# Reading a nanobody interface, one mutant at a time

The starting design is a 124-residue nanobody (VHH) with no well-defined modelled position on its target, a four-helix bundle copper-binding protein from Mucilaginibacter. All structures and binding effects here are computed, not measured.

Target: MNDQERGIILRLLSCVKACEECIKACHNERDNVQFKYCIELCKDNIDVCAQSDRLLQRGSEIAYQFLALCEEVCRKCAKECRRHAQQEYCLKCAEVCLACAYICHDYHEPFQLKYV

Starting nanobody: QVQLVESGGGLVQPGGSLRLSCAASGFTGGPYAMGWFRQDPGKEREFVAALNWFTGKTAYADSVKGRFTISRDNAKNTLYLQMNNPKPEDTAVYYCARLDPTARGIFISRFAYWGQGTQVTVSS

Predicted complex (target, then binder):
């Protein structure tokens, strides 16, 4: 496992923790119906981040494709959590999930400067 | 309010060195990528160097490879451009830039936040 993969794993674990804290904070809100979709996406994101971690640690050949899925779930979760940015934990979760998405993107698409 | 502030520009002799700095403030969350661009009067802004903030991977324009080095200080949230062996054609306004947070890759066209620029003049 190379340095890039070790760095990705740290980001995945941070993302799991941020999503767990966000779920807890959302459940504690007095009017929490508005957070239902946010909670669902955070749960999904925890699942894909945890599985990405397991695949990377054992050097699975499917890690490449799975981190592409993980990127998409992280972006979706970040977008939804940002809609609730007045809640500090949701804003933090959005930021951590987006950073995780960048790292997942770099894993399944090699860095190169692209012209348009 | 988000802000990128360049510093360290000035006059340098050919063969000398100069280090540019870019301090970022007011952003929520870390950047995906940051970079340096430059512009001569009457010309389009030109890519100089970029850095992936998370992996540390770098890219350079061919005209500056081997002479310029992009780097960062995570603790200071600051981007650097070390300019070694500058040439008169390196004379330009240098801009710090940060990639749009929604970008799906590091594209020149997706740099969305810009500093005001710092003048670098290489004497002939």
């Amino acid at each position: 496992m190379n340095d890039q993969e070790r760095g990705i794993i740290l980001r995945l674990l941070s993302c799991v923790k941020a999503c767990e804290e966000c779920i807890k904070a959302c459940h504690n809100e007095r009017d929490n119906v508005q957070f239902k979709y946010c909670i669902e996406l955070c749960k999904d994101n925890i699942d894909v981040c945890a599985q990405s971690d397991r695949l990377l640690q054992r050097g699975s050949e499917i890690a490449y494709q799975f981190l592409a899925l993980c990127e998409e779930v992280c972006r979706k979760c970040a977008k939804e959590c940002r809609r609730h940015a007045q809640q500090e934990y949701c804003l933090k979760c959005a930021e951590v999930c987006l950073a995780c998405a960048y790292i997942c993107h770099d894993y399944h698409e090699p860095f190169q400067l692209k012209y348009v | 309010q988000v802000q990128l502030v360049e510093s360290g520009g000035g006059l340098v002799q050919p063969g000398g060195s100069l280090r540019l700095s870019c301090a970022a403030s007011g952003f929520t969350g870390g950047p995906y990528a940051m970079g340096w661009f430059r512009q001569d009067p009457g010309k389009e802004r030109e890519f100089v160097a970029a850095l992936n903030w998370f992996t540390g991977k770098t890219a350079y324009a061919d005209s500056v490879k081997g002479r310029f080095t992009i780097s960062r200080d995570n603790a200071k949230n600051t981007l650097y451009l070390q300019m070694n062996n500058p040439k008169p054609e390196d004379t330009a306004v240098y801009y710090c830039a940060r990639l749009d947070p929604t970008a799906r890759g590091i594209f020149i066209s997706r740099f969305a936040y810009w500093g005001q620029g710092t003048q670098v003049t290489v004497s002939s």

Numbering runs sequentially along each chain, without an antibody scheme. Substitutions are always in the nanobody, and each mutant is compared with the parent sequence, the best design so far.

## 1. Y32S/F54L

Y32S in CDR1 and F54L in CDR2 together reduce predicted binding. Both remove aromatic rings, but neither parent nor mutant docks reliably, so contacts cannot explain the loss.

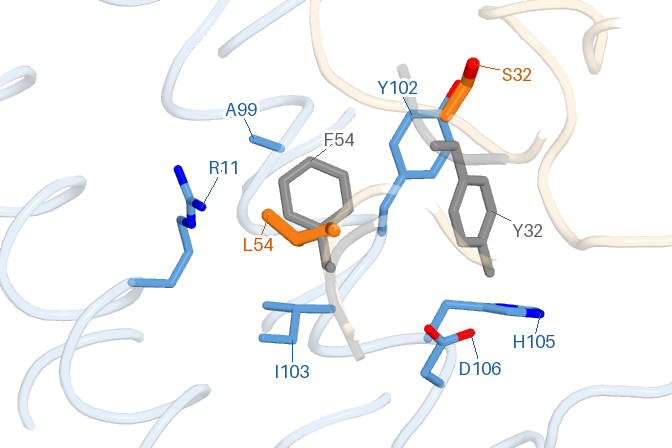
Y32S/F54L with target R11, Y102 and D106, showing old side chains in gray, new ones in orange and target residues in blue. Dashes in these pictures mark polar contacts in a single prediction; the text goes by what most predictions agree on, which may be fewer bonds.

## 2. G30D

The predicted effect of G30D in CDR1 is strongly positive. A well-defined pose appears, although D30 has no consistent partner on the target. Replacing flexible glycine may restrict the loop's shape. This mutant becomes the parent sequence.

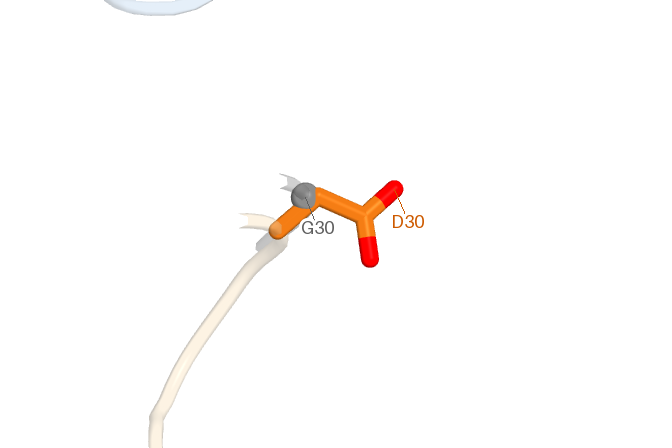
G30D, with no target residue near enough to draw.

## 3. T28M

T28M in CDR1 is far inferior by the score. Threonine only grazes target E95, yet with the longer, nonpolar methionine the pose becomes uncertain. So small a contact does not explain the drop.

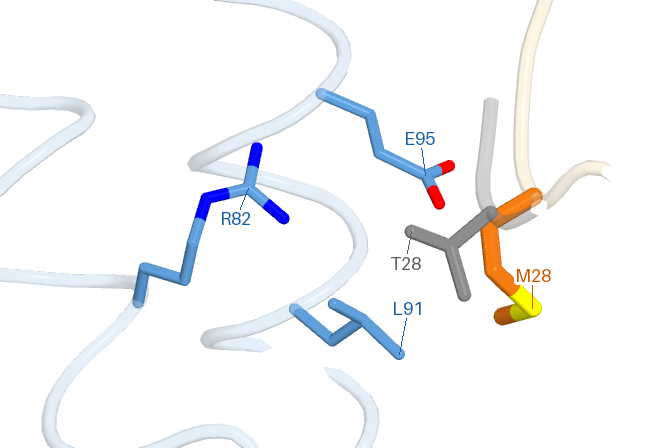
T28M with target R82, L91 and E95.

## 4. G29S

Next door, G29S is expected to reduce affinity. The glycine backbone hydrogen-bonds to target E95, whereas serine holds no lasting contact. The lost bond may matter in this setting, with nothing evident to compensate.

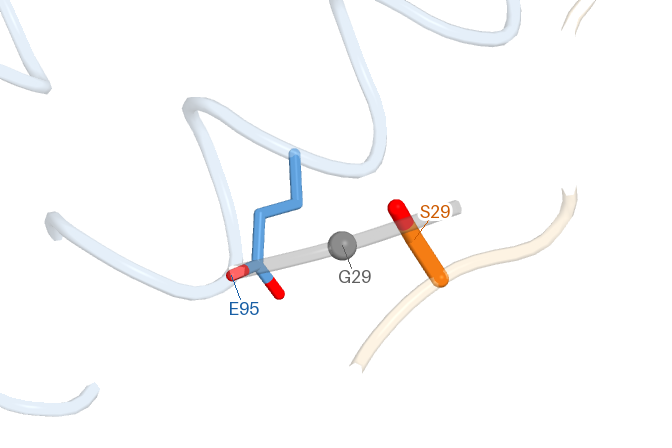
G29S with target E95.

## 5. T102K/A103V

With T102K/A103V in CDR3, predicted binding is greatly reduced. Both original residues lightly touch target R75, and the mutant has no dependable pose. Lysine could repel that arginine, or valine could crowd it; the pair cannot tell us which.

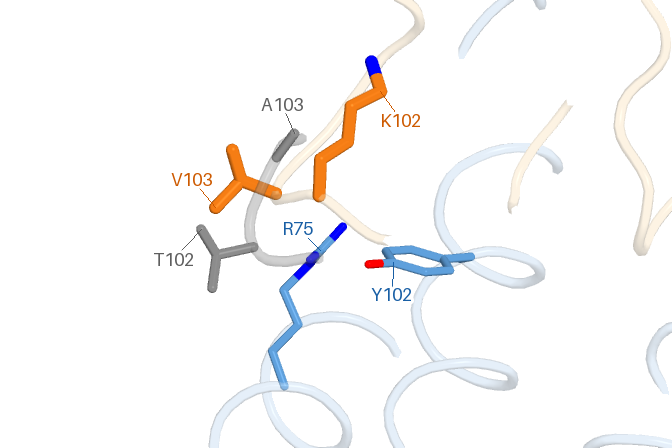
T102K/A103V with target R75 and Y102.

## 6. N52W/F54Q

The CDR2 pair N52W/F54Q has a strongly negative predicted effect. In the parent, N52 hydrogen-bonds to target D106 and rests against F111, while F54 lies against target R11, A99, Y102 and I103. The mutant no longer docks reliably. A bulky ring at a polar site and an amide on a largely nonpolar patch are both plausible causes.

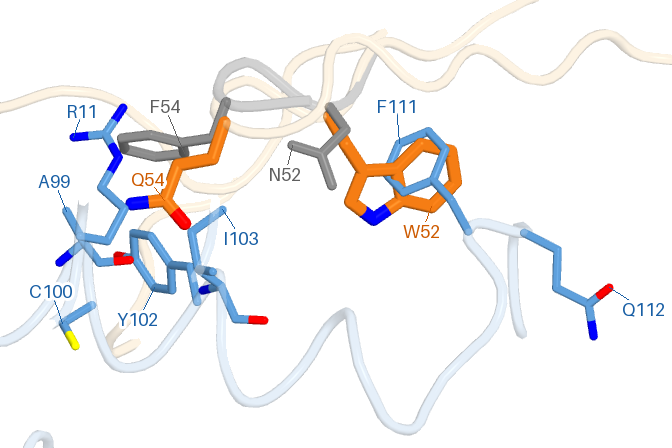
N52W/F54Q laid onto the parent's pose, with target R11, Y102, I103 and F111.

## 7. R104S

R104S in CDR3 is expected to reduce affinity sharply. The arginine forms a salt bridge with target E72 and lies against R75 despite their like charges, while its backbone hydrogen-bonds to target H105. With serine the pose is uncertain, probably because it lacks both the charge and the reach.

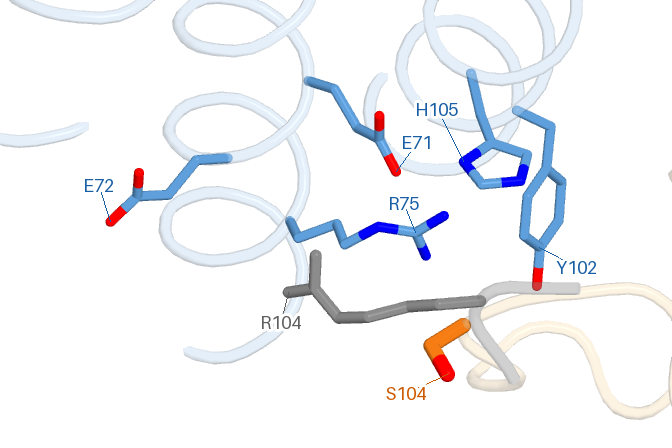
R104S with target E72, R75 and H105.

## 8. A103L

By the score, A103L is far inferior. Alanine just brushes target R75, and leucine leaves no settled pose. Together with the earlier valine-containing mutant, this suggests little room at position 103.

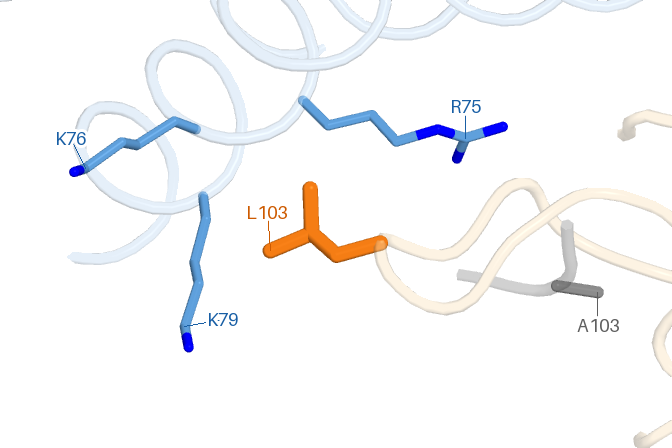
A103L laid onto the parent's pose, with target R75, K76 and K79.

## 9. T28H/G29L

Predicted binding is greatly improved by T28H/G29L. The old contacts of both positions with target E95 disappear, and neither new residue consistently touches the target. Instead, nanobody D30 gains a salt bridge with target R11, and P31 settles against target A99 and Y102. Meanwhile, nanobody Y32 loses its contacts with target D106, and A33 leaves target F111.

The benefit seems indirect, through a repositioned CDR1, and neither substitution can be credited alone. The E95 bond is evidently dispensable in this arrangement. Both substitutions enter the parent sequence.

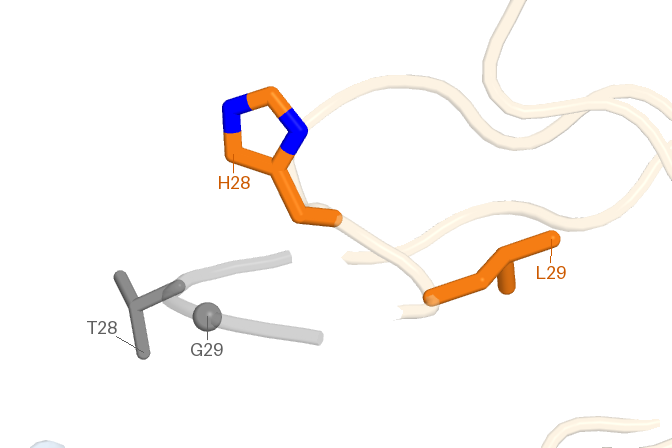
T28H/G29L with the old binder laid onto the new pose and no target residue near enough to draw.

## 10. N52F

For N52F, the predicted effect is negative. Asparagine now hydrogen-bonds to target Y102 and D106 and touches F111. Phenylalanine cannot make those bonds and contacts target L113 instead, as does nanobody I106. Nanobody T55 also loses target Q4, and K57 and A59 lose target F111. The new nonpolar contacts apparently cannot replace the polar network.

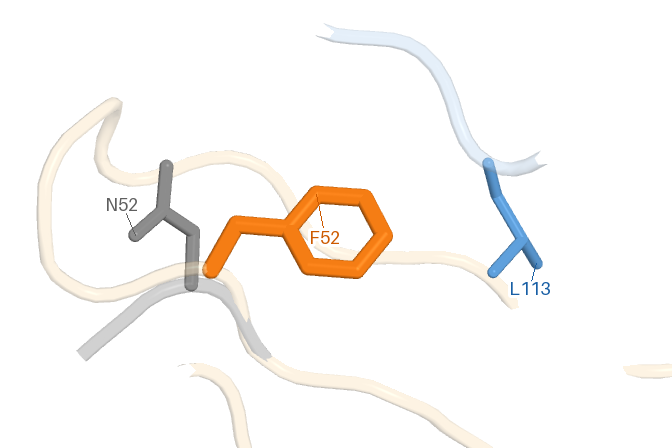
N52F with target L113, the old binder laid onto the new pose.

## 11. Y32M

Y32M leaves predicted binding much reduced. The tyrosine hydrogen-bonds to the backbone of target A99 and lies against A99 and Y102. Methionine, with neither ring nor hydroxyl, gives no reliable pose, so hydrophobicity alone seems insufficient here.

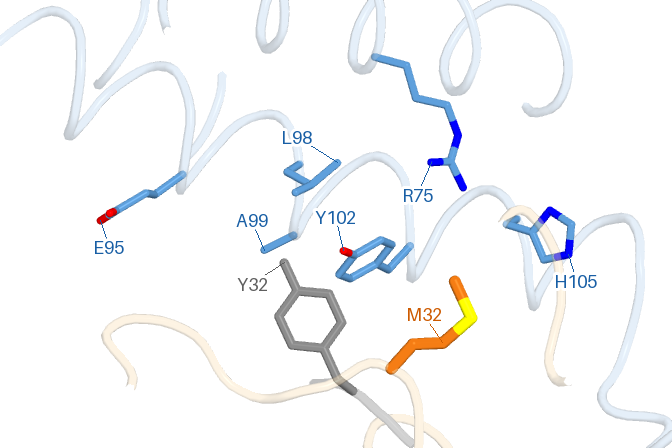
Y32M with target L98, A99 and Y102.

## 12. F107R

With F107R in CDR3, predicted binding is essentially unchanged. Phenylalanine touches target K114 and V116; arginine keeps only K114, perhaps through its aliphatic stem. New backbone hydrogen bonds, from nanobody T102 to target R75 and from G105 to target H105, may offset the loss. The parent keeps F107.

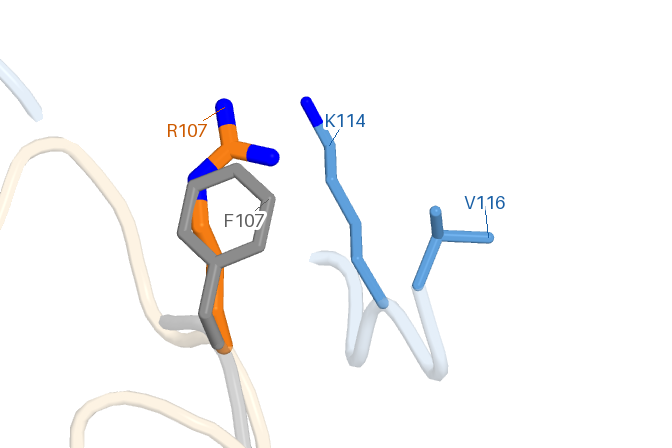
F107R with target K114 and V116.

## 13. L51R/F54D

L51R/F54D in CDR2 is far inferior by the score. Position 51 has no persistent target contact either way. F54 covers target Q4, G7, I8 and I103, whereas aspartate keeps only I103 and adds a salt bridge with R11. Nanobody I106 also gains target L113. Lost nonpolar packing may outweigh these gains, though R51 could also disturb the nanobody itself.

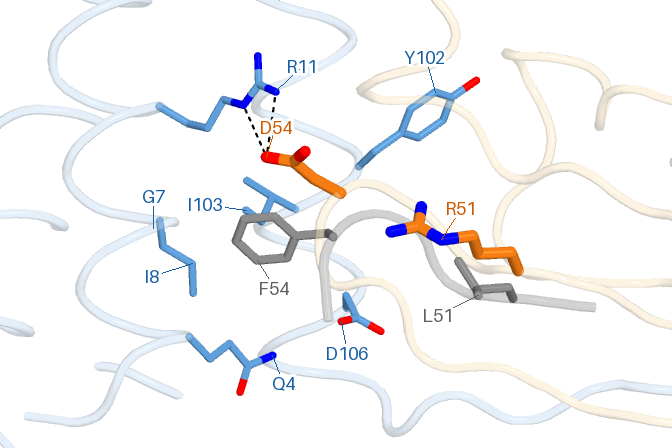
L51R/F54D with target G7, I8, R11 and I103.

## 14. N52Y

N52Y is expected to reduce affinity. Tyrosine lies against target Y102, D106 and F111 but, despite its hydroxyl, loses both of asparagine's hydrogen bonds. In CDR3, R104 gains a backbone bond to target H105, while T102, A103 and I108 lose contacts with target L98, R75 and L113, respectively. As with phenylalanine, a ring seems a poor replacement for the compact amide.

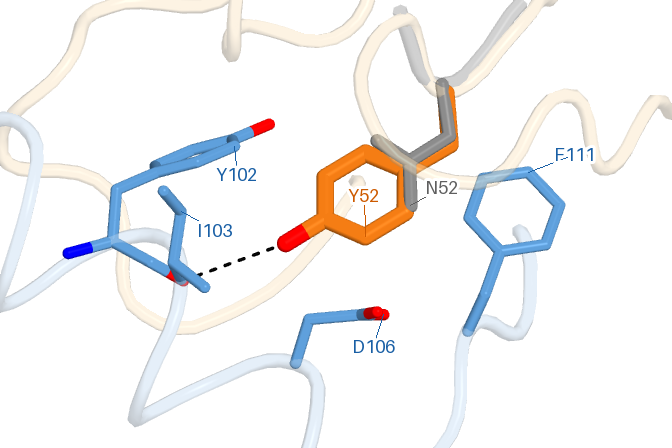
N52Y with target Y102, D106 and F111.

## 15. I106V

The CDR3 substitution I106V is expected to enhance affinity. Valine, one carbon smaller, keeps both the packing against target F111 and the backbone-to-backbone hydrogen bond with K114. The only contact change is that nanobody A59 leaves F111, which does not explain the gain. V106 joins the parent sequence.

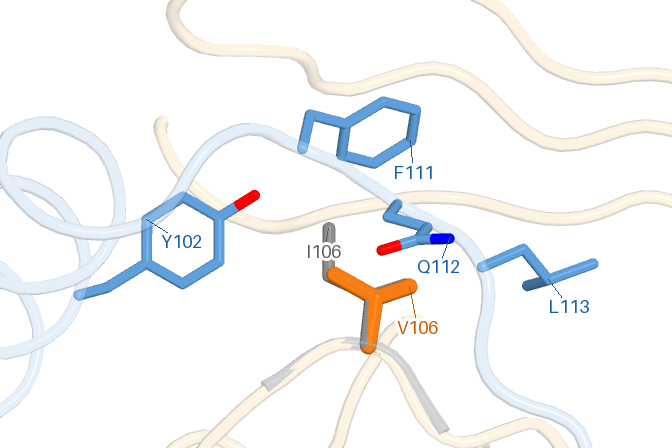
I106V with target F111, Q112 and L113.

## 16. A33F

The predicted effect of A33F in CDR1 is strongly negative. Alanine's backbone hydrogen-bonds to target Y102, and with phenylalanine the pose becomes uncertain. A large ring probably cannot fit where the main chain approaches so closely.

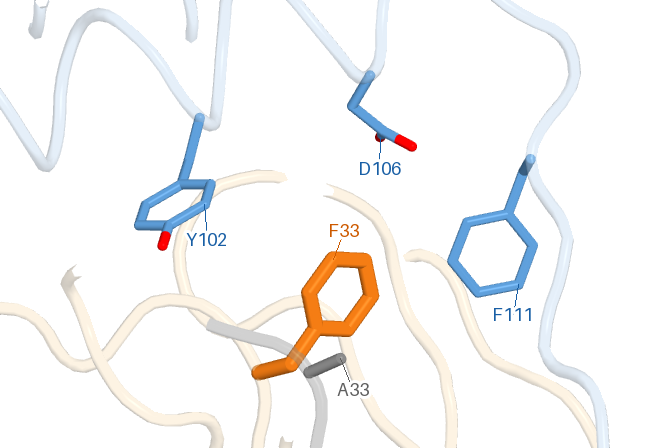
A33F with target Y102, D106 and F111.

## What this target wants

The best design carries T28H/G29L/G30D/I106V. It is far superior to the start by the score, with a confidently modelled interface.

Final nanobody: QVQLVESGGGLVQPGGSLRLSCAASGFHLDPYAMGWFRQDPGKEREFVAALNWFTGKTAYADSVKGRFTISRDNAKNTLYLQMNNPKPEDTAVYYCARLDPTARGVFISRFAYWGQGTQVTVSS

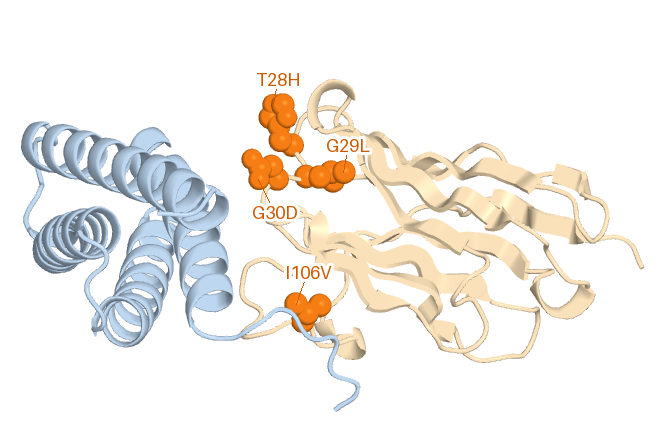
The final complex, with the target pale blue, the nanobody pale orange and side chains that differ from the start as orange spheres.

Around target A99, Y102 and D106, the predictions favor tyrosine at nanobody position 32, a small residue at 33 and a compact hydrogen-bonding amide at 52. Nanobody F54 covers target G7, I8 and I103; every mutant replacing it fares worse, though none changes it alone.

At the charged sites, they favor R104 facing target E72, a small A103 beside target R75, and D30, which pairs with target R11 once H28 and L29 are present. Those two show that residues without lasting contacts can still matter.

Along the target's terminal loop, nanobody V106 and I108 provide nonpolar packing and backbone bonds to target K114. Valine is preferred to isoleucine at 106, while 107 tolerates arginine.

The predictions argue against bulk at 33 or 103, aromatic rings at 52, and giving up the Y32 side chain or the R104 salt bridge.